Side-chain swaps in a nanobody against a Kordia S1 RNA-binding domain-containing protein

The target is an S1 RNA-binding domain-containing protein from Kordia, or possibly one domain of it.

Target sequence: MIRNINSWNTLKKELHIGEIISGKVFKIEPHGIYIDINKKFYGIVLAPYISKNRITVENYPKIGEIVTGLIIHFSEEIDQKNIEFNYVVVSMKDYISKSESSI

Starting nanobody (VHH) sequence: QVQLVESGGGLVQAGGSLRLSCGASGTDIGDYTMGWYRQASGKQRELVASISDVGNTLYADSVKGRFTISRDNAKNTVYLQMNSLKPEDTAVYYCKALEIISLRLFHYWGQGTQVTVSS

The two are predicted to dock like this:
């Protein structure tokens, strides 16, 4: 996936840390799940932020499942092969905790 | 600086076995998610197997039951045991390390090792 810096800066103006966002799971890896948030860039929920306790990969949300979380970070990384990794970092764990405290 | 060096590739007959090793240097891989990816000629690089910092594994459907990923943190090494090899497994195999620091993702790749499975 090729990312455009102007589009990324526009997205970071549209979205904010702490904002609730939902996405459809399209890729699962042991380090986390990747979600389609209906934006030009994808979201990621890192494994420690899926649930209160670390769980096994077979218990992660499934491909096609809609998940909801809080935006906690905007990742802007370039690897050693010059591939850009721009993701909206989302926490399901912190969303669940916030919801439980509010109710 | 993280460096990954793959070894163990080569030419093998269908039905045979190979064990790939990925030696890491410049860091302790204990907190990393490690993986093996492969790229056949003319195709995109695809995940083969991955193992998280806590030992959770994931395998591509095409290799389940035949391949096993493991890690030896004391030796700073990740392995891919490949059994019942098929010509379709022919590819360059890459070791990948993923480090997550303060919610930032850092990807490190090895240079790759060729695996060729002949019938």
């Amino acid at each position: 996936m090729i990312r455009n810096i102007n589009s990324w800066n526009t997205l970071k103006k549209e979205l904010h840390i702490g904002e609730i966002i939902s996405g459809k799971v399209f890729k699962i890896e042991p380090h986390g799940i990747y979600i389609d948030i209906n934006k030009k860039f994808y979201g990621i929920v890192l494994a420690p932020y899926i649930s209160k306790n670390r769980i096994t990969v077979e218990n992660y949300p499934k491909i096609g499942e809609i998940v909801t979380g809080l935006i906690i970070h905007f990742s802007e990384e370039i690897d050693q092969k010059n591939i850009e990794f721009n993701y909206v970092v989302v926490s399901m764990k912190d969303y669940i905790s916030k919801s439980e405290s509010s109710i | 600086q993280v460096q990954l060096v793959e070894s163990g590739g080569g030419l093998v007959q269908a039905g045979g076995s190979l064990r790939l090793s990925c030696g890491a240097s410049g860091t302790d891989i204990g907190d990393y998610t490690m993986g093996w990816y492969r790229q056949a000629s003319g195709k995109q690089r695809e995940l083969v197997a991955s193992i998280s910092d806590v030992g959770n594994t994931l395998y591509a459907d095409s290799v389940k039951g035949r391949f096993t990923i493991s890690r030896d943190n004391a030796k700073n090494t990740v392995y891919l045991q490949m059994n019942s090899l098929k010509p379709e497994d022919t590819a360059v195999y890459y070791c990948k390390a993923l480090e997550i620091i303060s919610l930032r993702l850092f990807h490190y790749w090895g240079q790759g090792t060729q695996v060729t499975v002949s019938s």

The site includes target loop residues P30, H31, R54 and I55, met mainly by the binder's CDR2, and target strand residues L46, I72, H73 and E77, met by CDR3. Numbering is sequential along each chain and follows no antibody scheme. Each mutant is compared with its parent, the best design up to that point. All structures and binding effects are computed and would need to be confirmed by experiment.

(1) R104H replaces a CDR3 arginine that lies against target E77 and forms a salt bridge with it. Judged against the parent, the mutant's predicted hold on the target is much looser. No reliable binding geometry emerges. Histidine, shorter and mostly uncharged, probably cannot maintain the pairing with this acidic strand.

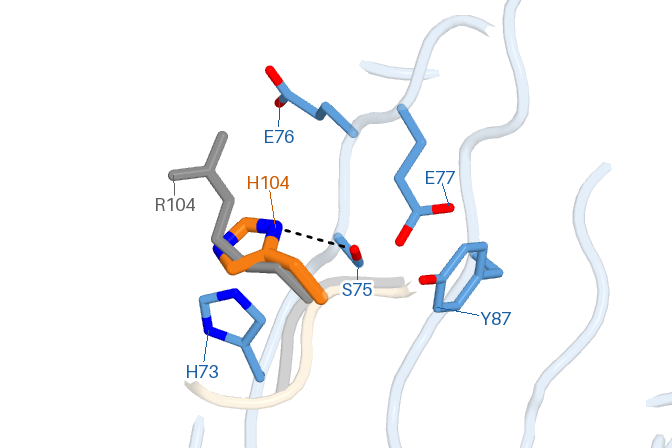
R104H beside target H73, S75, E76 and E77, with the old side chain in gray, the new one in orange and target residues in blue. Dashes in these pictures mark polar contacts in a single prediction; the text counts only contacts that most of the models share.

(2) S50R changes a CDR2 serine resting against target P30. The mutant is predicted to bind less strongly than the parent. Its placement is uncertain, but a long, charged side chain may be hard to fit so close to the proline ring.

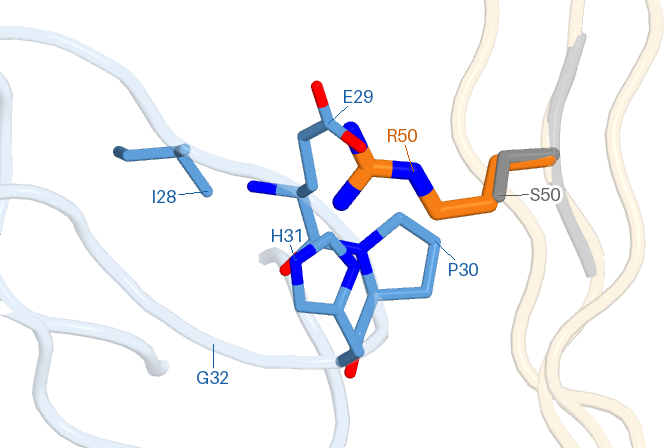
S50R laid onto the parent's pose, near target E29, P30 and H31.

(3) D53N alters the CDR2 aspartate that forms a salt bridge with target R54, and I100L alters a CDR3 contact with target L46. Relative to the parent, the pair makes the modelled interaction much weaker. The new contacts cannot be read reliably. Loss of the negative charge is a plausible cause, although leucine's different branching may also matter.

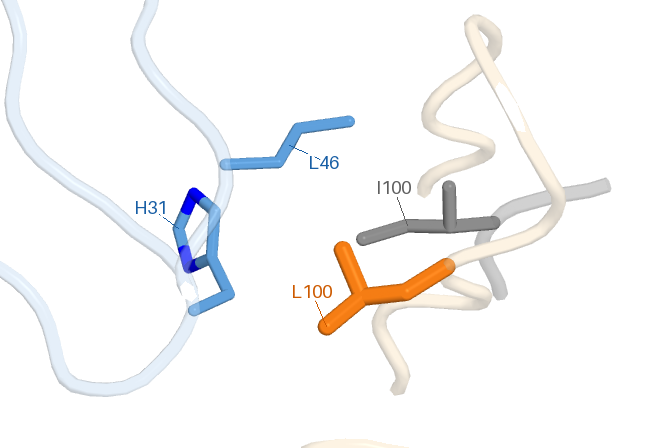
I100L laid onto the parent's pose, with target H31 and L46.

(4) S52P and T57L both fall in CDR2, where S52 sits against target P30 and T57 only grazes target P30 and V57. The mutant's computed grip is far looser than the parent's. The model settles on no clear arrangement. Proline may distort the loop by restricting its backbone, but its effect cannot be separated from that of T57L.

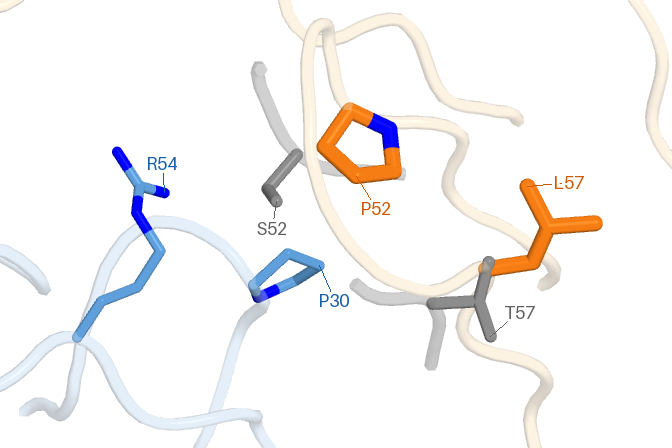
S52P and T57L with target P30 and R54.

(5) S102G and Y108L replace CDR3 residues that lightly brush target H73 and Q80, respectively. Binding is predicted to be weaker than the parent's. The complex is poorly defined, and such marginal contacts do not explain the loss.

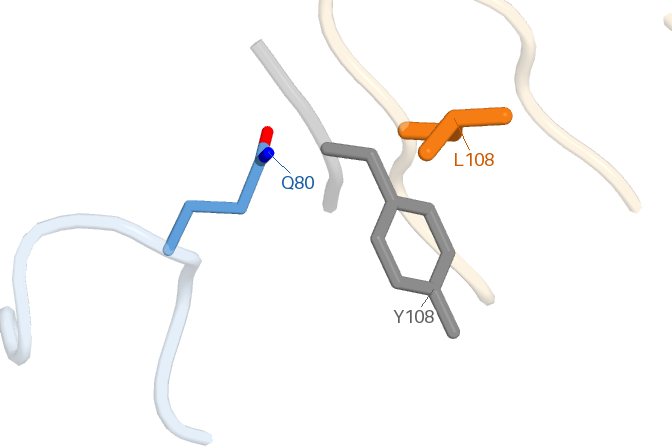
Y108L beside target Q80.

(6) I100L is now paired with H107Y, changing CDR3 residues that lie against target L46 and F85, respectively. Together the swaps weaken the predicted interaction. No dependable structure results. The loss is smaller than in mutant 3, which hints that D53N contributes there, though neither mutant isolates I100L.

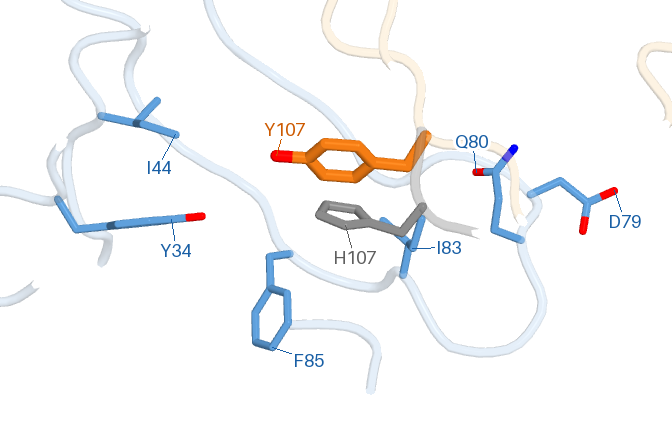
H107Y among target Y34, I44, D79 and F85.

(7) S52N puts an amide in place of the CDR2 serine that touches target P30. Judged against the parent, the mutant's predicted hold is much firmer. N52 keeps the contact with P30 and adds a hydrogen bond to its backbone, while binder N56 and W109 gain contacts with target T56 and Q80, respectively. Asparagine probably reaches a backbone partner that serine cannot, steadying CDR2. This mutant becomes the parent.

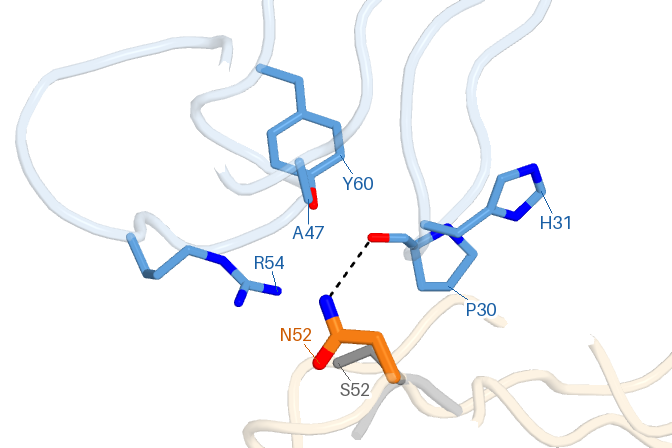
S52N with target P30, H31, R54 and Y60.

(8) L105Y and Y108P alter CDR3. In the new parent's model, L105 leans on target E77 and forms a backbone hydrogen bond with the main chain of target I78, while Y108 skims target Q80. The mutant is expected to bind much less strongly than the parent. Its geometry is unresolved, but either the bulky ring or the rigid proline could upset the pairing of CDR3 with the target strand.

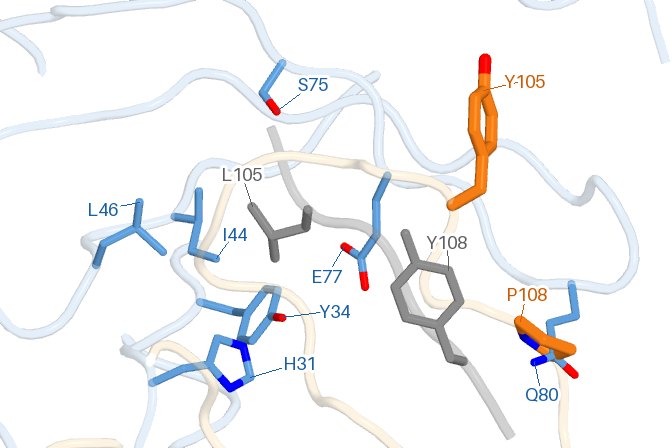
L105Y and Y108P laid onto the parent's pose, near target I44, L46, E77 and Q80.

(9) H107Y is made alone. In this parent, H107 hydrogen-bonds to target E77, contacts target E77 and D79, and pairs with the backbone of target I78. The swap makes the computed interaction weaker. Y107 lies against target F85 instead, and binder W109 loses its contacts with target Q80. Binder L105 shifts from target E77 to I44 and Y87, but new nonpolar contacts apparently do not repay the lost hydrogen bonds.

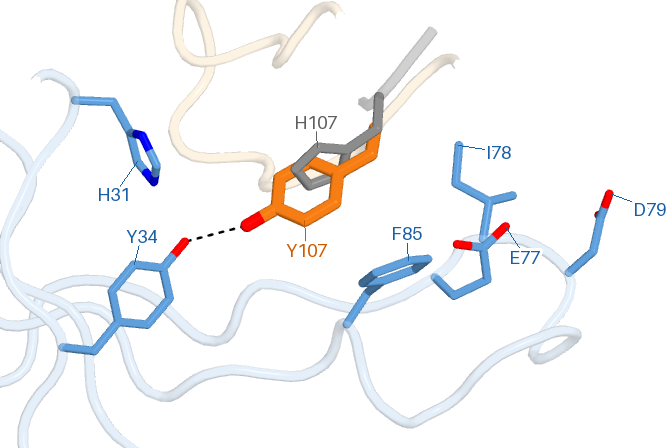
H107Y with target E77, I78, D79 and F85.

(10) T33A trims a CDR1 threonine that meets target H31. The modelled hold is looser than the parent's. A33 still touches H31, yet binder N56 loses its hydrogen bond to the backbone of target I55, and the backbone bond of binder L103 moves from target S75 to H73. Threonine may therefore help seat the neighbouring loops.

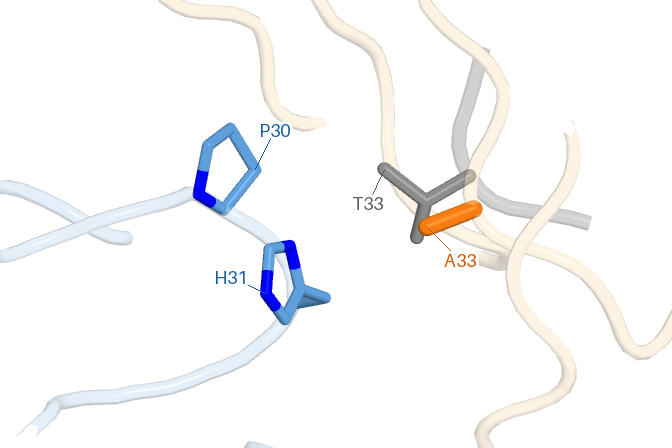
T33A beside target P30 and H31.

(11) T33L changes the same contact with target H31, and R104Y removes an arginine that in this parent forms a salt bridge with target E76. Predicted binding falls far below the parent's. The mutant cannot be placed with confidence. Lost charge would agree with mutant 1, although crowding at binder position 33 is also possible.

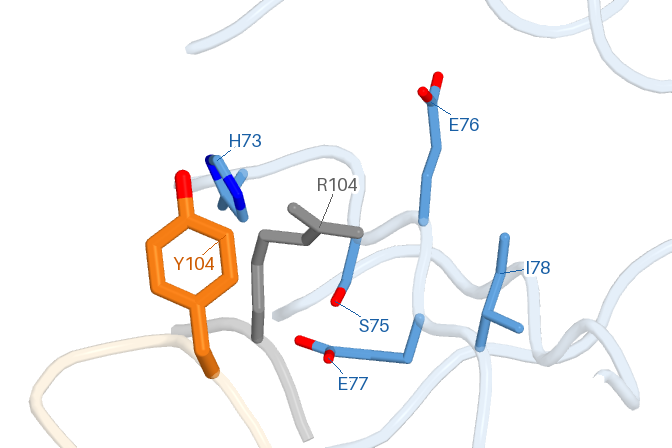
R104Y near target S75, E76, E77 and I78.

(12) L98W enlarges a CDR3 leucine that also rests on target H31. Relative to the parent, the swap makes the predicted interaction much weaker. No trustworthy contacts can be assigned. The indole is probably too large for the space around H31, which binder T33 shares.

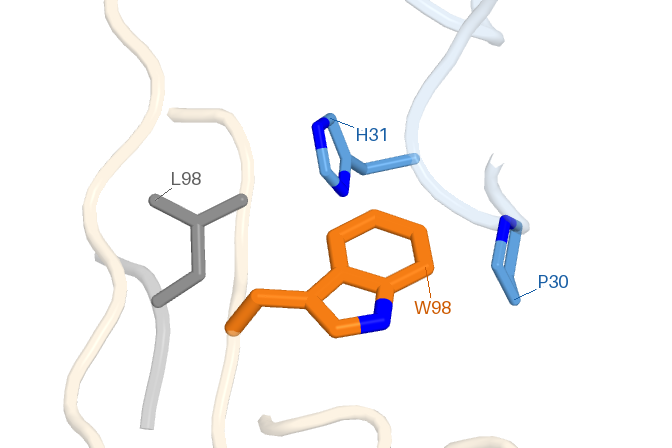
L98W with target P30 and H31.

(13) S102N and H107K change a CDR3 serine at the fringe of target H73 and the histidine that engages target E77, I78 and D79. The mutant's computed hold is firmer than the parent's. N102 remains marginal, whereas K107 forms salt bridges with target E77 and E84 and pairs with the backbone of target I78 and Q80. Binder W109 lets go of Q80. A positive charge in this acidic patch is the likeliest explanation, although the swaps are not separated. Both are carried forward.

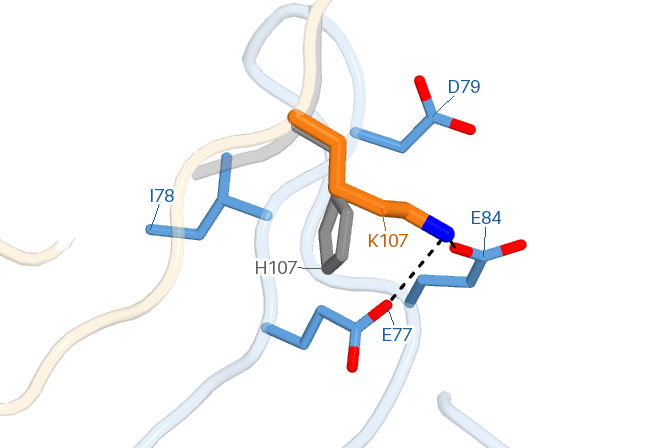
H107K among target E77, I78, D79 and E84.

(14) I100S alters the CDR3 contact with target L46, and L105F replaces a leucine that now touches target E77 and pairs with the backbone of target E76 and I78. The mutant is predicted to bind far less strongly than the parent. Its position on the target is unclear. Serine may leave L46 uncovered, and phenylalanine, like tyrosine in mutant 8, may fit poorly along the strand.

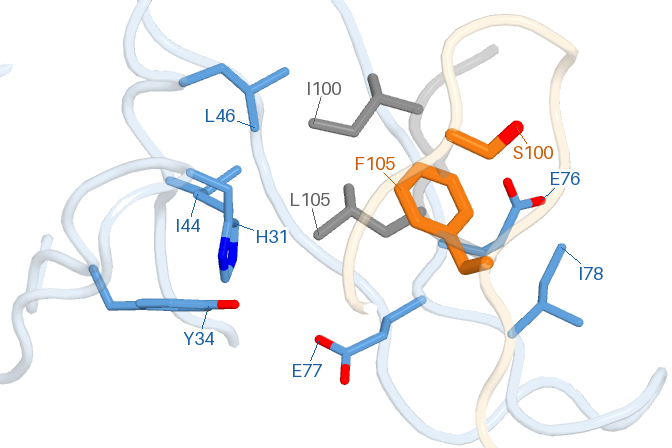
I100S and L105F laid onto the parent's pose, with target L46, E76, E77 and I78.

(15) N56Y replaces a CDR2 asparagine that hydrogen-bonds to the backbone of target I55 and touches target T56, while K107M replaces the lysine bridging target E77 and E84. The pair greatly weakens the modelled interaction. No convincing complex is obtained. Each swap removes a polar group used at the interface, so either or both could be responsible.

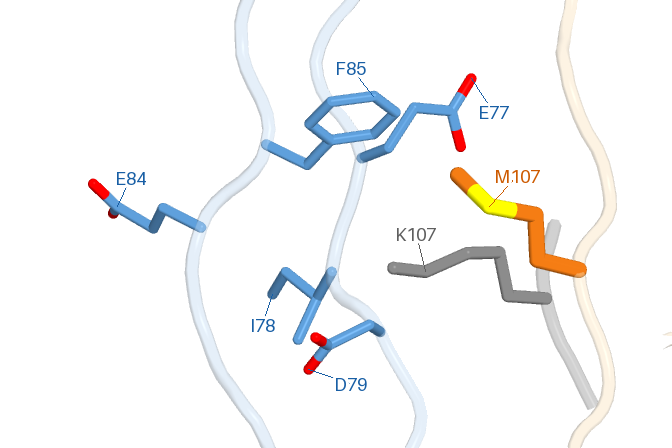
K107M near target E77, D79, E84 and F85.

(16) T33R and F106Y change residues of CDR1 and CDR3 that lie against target H31 and I78, respectively. Judged against the parent, the expected hold is much looser. The new contacts are undetermined. Arginine may crowd H31, but the hydroxyl added at binder position 106 cannot be ruled out as a cause.

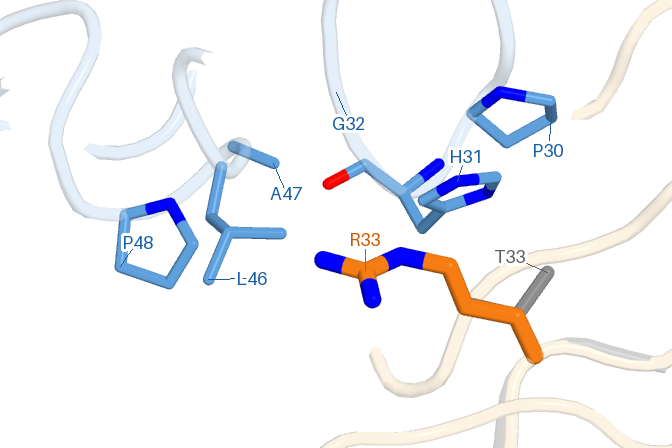
T33R laid onto the parent's pose, near target P30, H31, L46 and P48.

(17) N52S reverts the CDR2 asparagine bonded to the backbone of target P30, and V54R replaces the binder valine that rests against target R54. The mutant is computed to bind much less strongly than the parent. It adopts no well-defined pose. The reversion probably forfeits the gain of mutant 7, and the new arginine may also repel target R54.

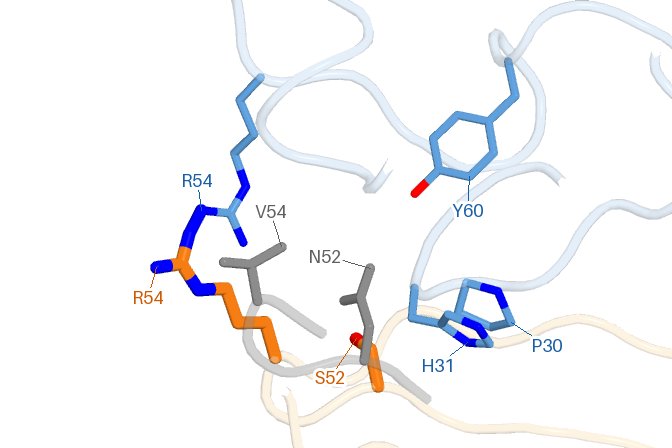
N52S and V54R with target P30, H31, R54 and Y60.

(18) K107Y alone removes the lysine that pairs with target E77 and E84 and bonds to the backbone of target I78 and Q80. Relative to the parent, it makes the predicted interaction weaker. Y107 only grazes target H31 and Y34, binder R104 and L105 lose their bonds to target E76, and binder L58 parts from target V57. As in mutant 9, tyrosine here seems to disturb the alignment of CDR3 with the acidic strand.

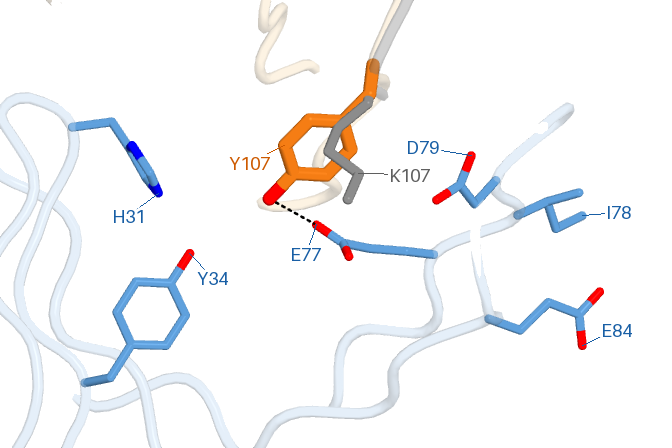
K107Y with target H31, Y34, E77 and E84.

(19) D31I and Y32A change CDR1 residues that have no lasting contact with the target. The mutant's predicted hold is firmer than the parent's. Neither new residue makes a steady contact, so the interface does not explain the gain. An effect on loop shape or overall charge is possible. Both swaps are kept.

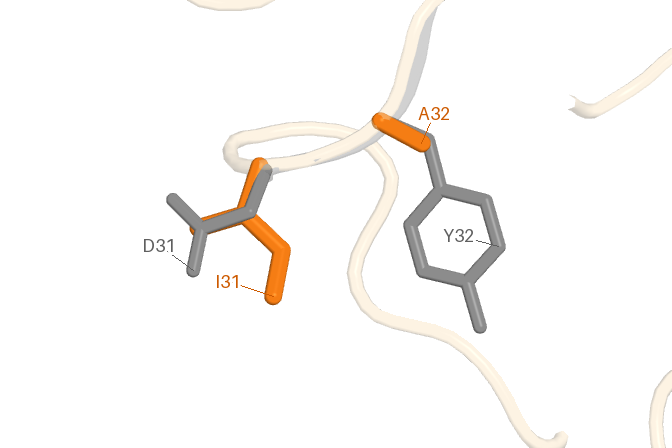
D31I and Y32A, with no target residue near enough to be drawn.

The best design overall is mutant 19, which carries D31I, Y32A, S52N, S102N and H107K. It is predicted to bind much more strongly than the starting nanobody, and its interface is modelled with confidence.

Final sequence: QVQLVESGGGLVQAGGSLRLSCGASGTDIGIATMGWYRQASGKQRELVASINDVGNTLYADSVKGRFTISRDNAKNTVYLQMNSLKPEDTAVYYCKALEIINLRLFKYWGQGTQVTVSS

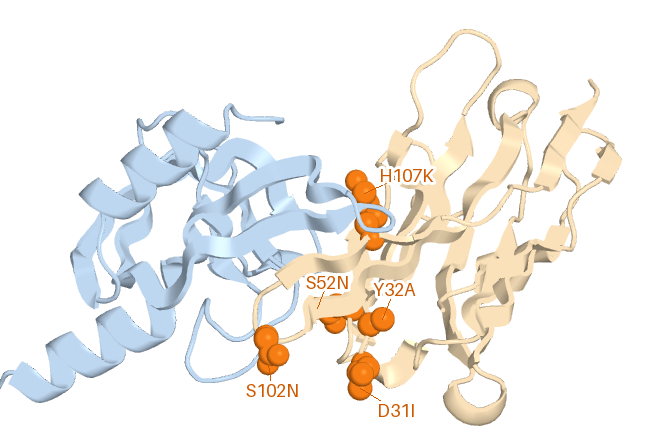
The whole final complex, with the target in pale blue, the binder in pale orange and the side chains that differ from the start as orange spheres.

At the target's loops, the predictions favor compact side chains and well-placed polar groups. The clearest preference is for asparagine at binder position 52, bonded to the backbone of target P30. Binder S50 and L58 also meet that proline, and binder T33 and L98 flank target H31. Binder D53 and V54 engage target R54, and binder N56 bonds to the backbone of target I55, although these positions are changed only in pairs.

Along the target's acidic strand, the predictions favor a CDR3 that pairs backbone to backbone through positions 105 and 107 and supplies positive charge, with R104 facing target E76 and K107 facing target E77 and E84. Nonpolar binder residues complete this surface: I100 against target L46, L103 against target Y49, I72 and H73, and F106 against target I78. The predictions argue against large side chains at binder positions 50 and 98, alanine at 33, loss of the arginine at 104, and tyrosine at 107. More tentatively, because the evidence comes from paired swaps, they also disfavor bulk at 33, aromatic rings at 105, and proline at 52 or 108.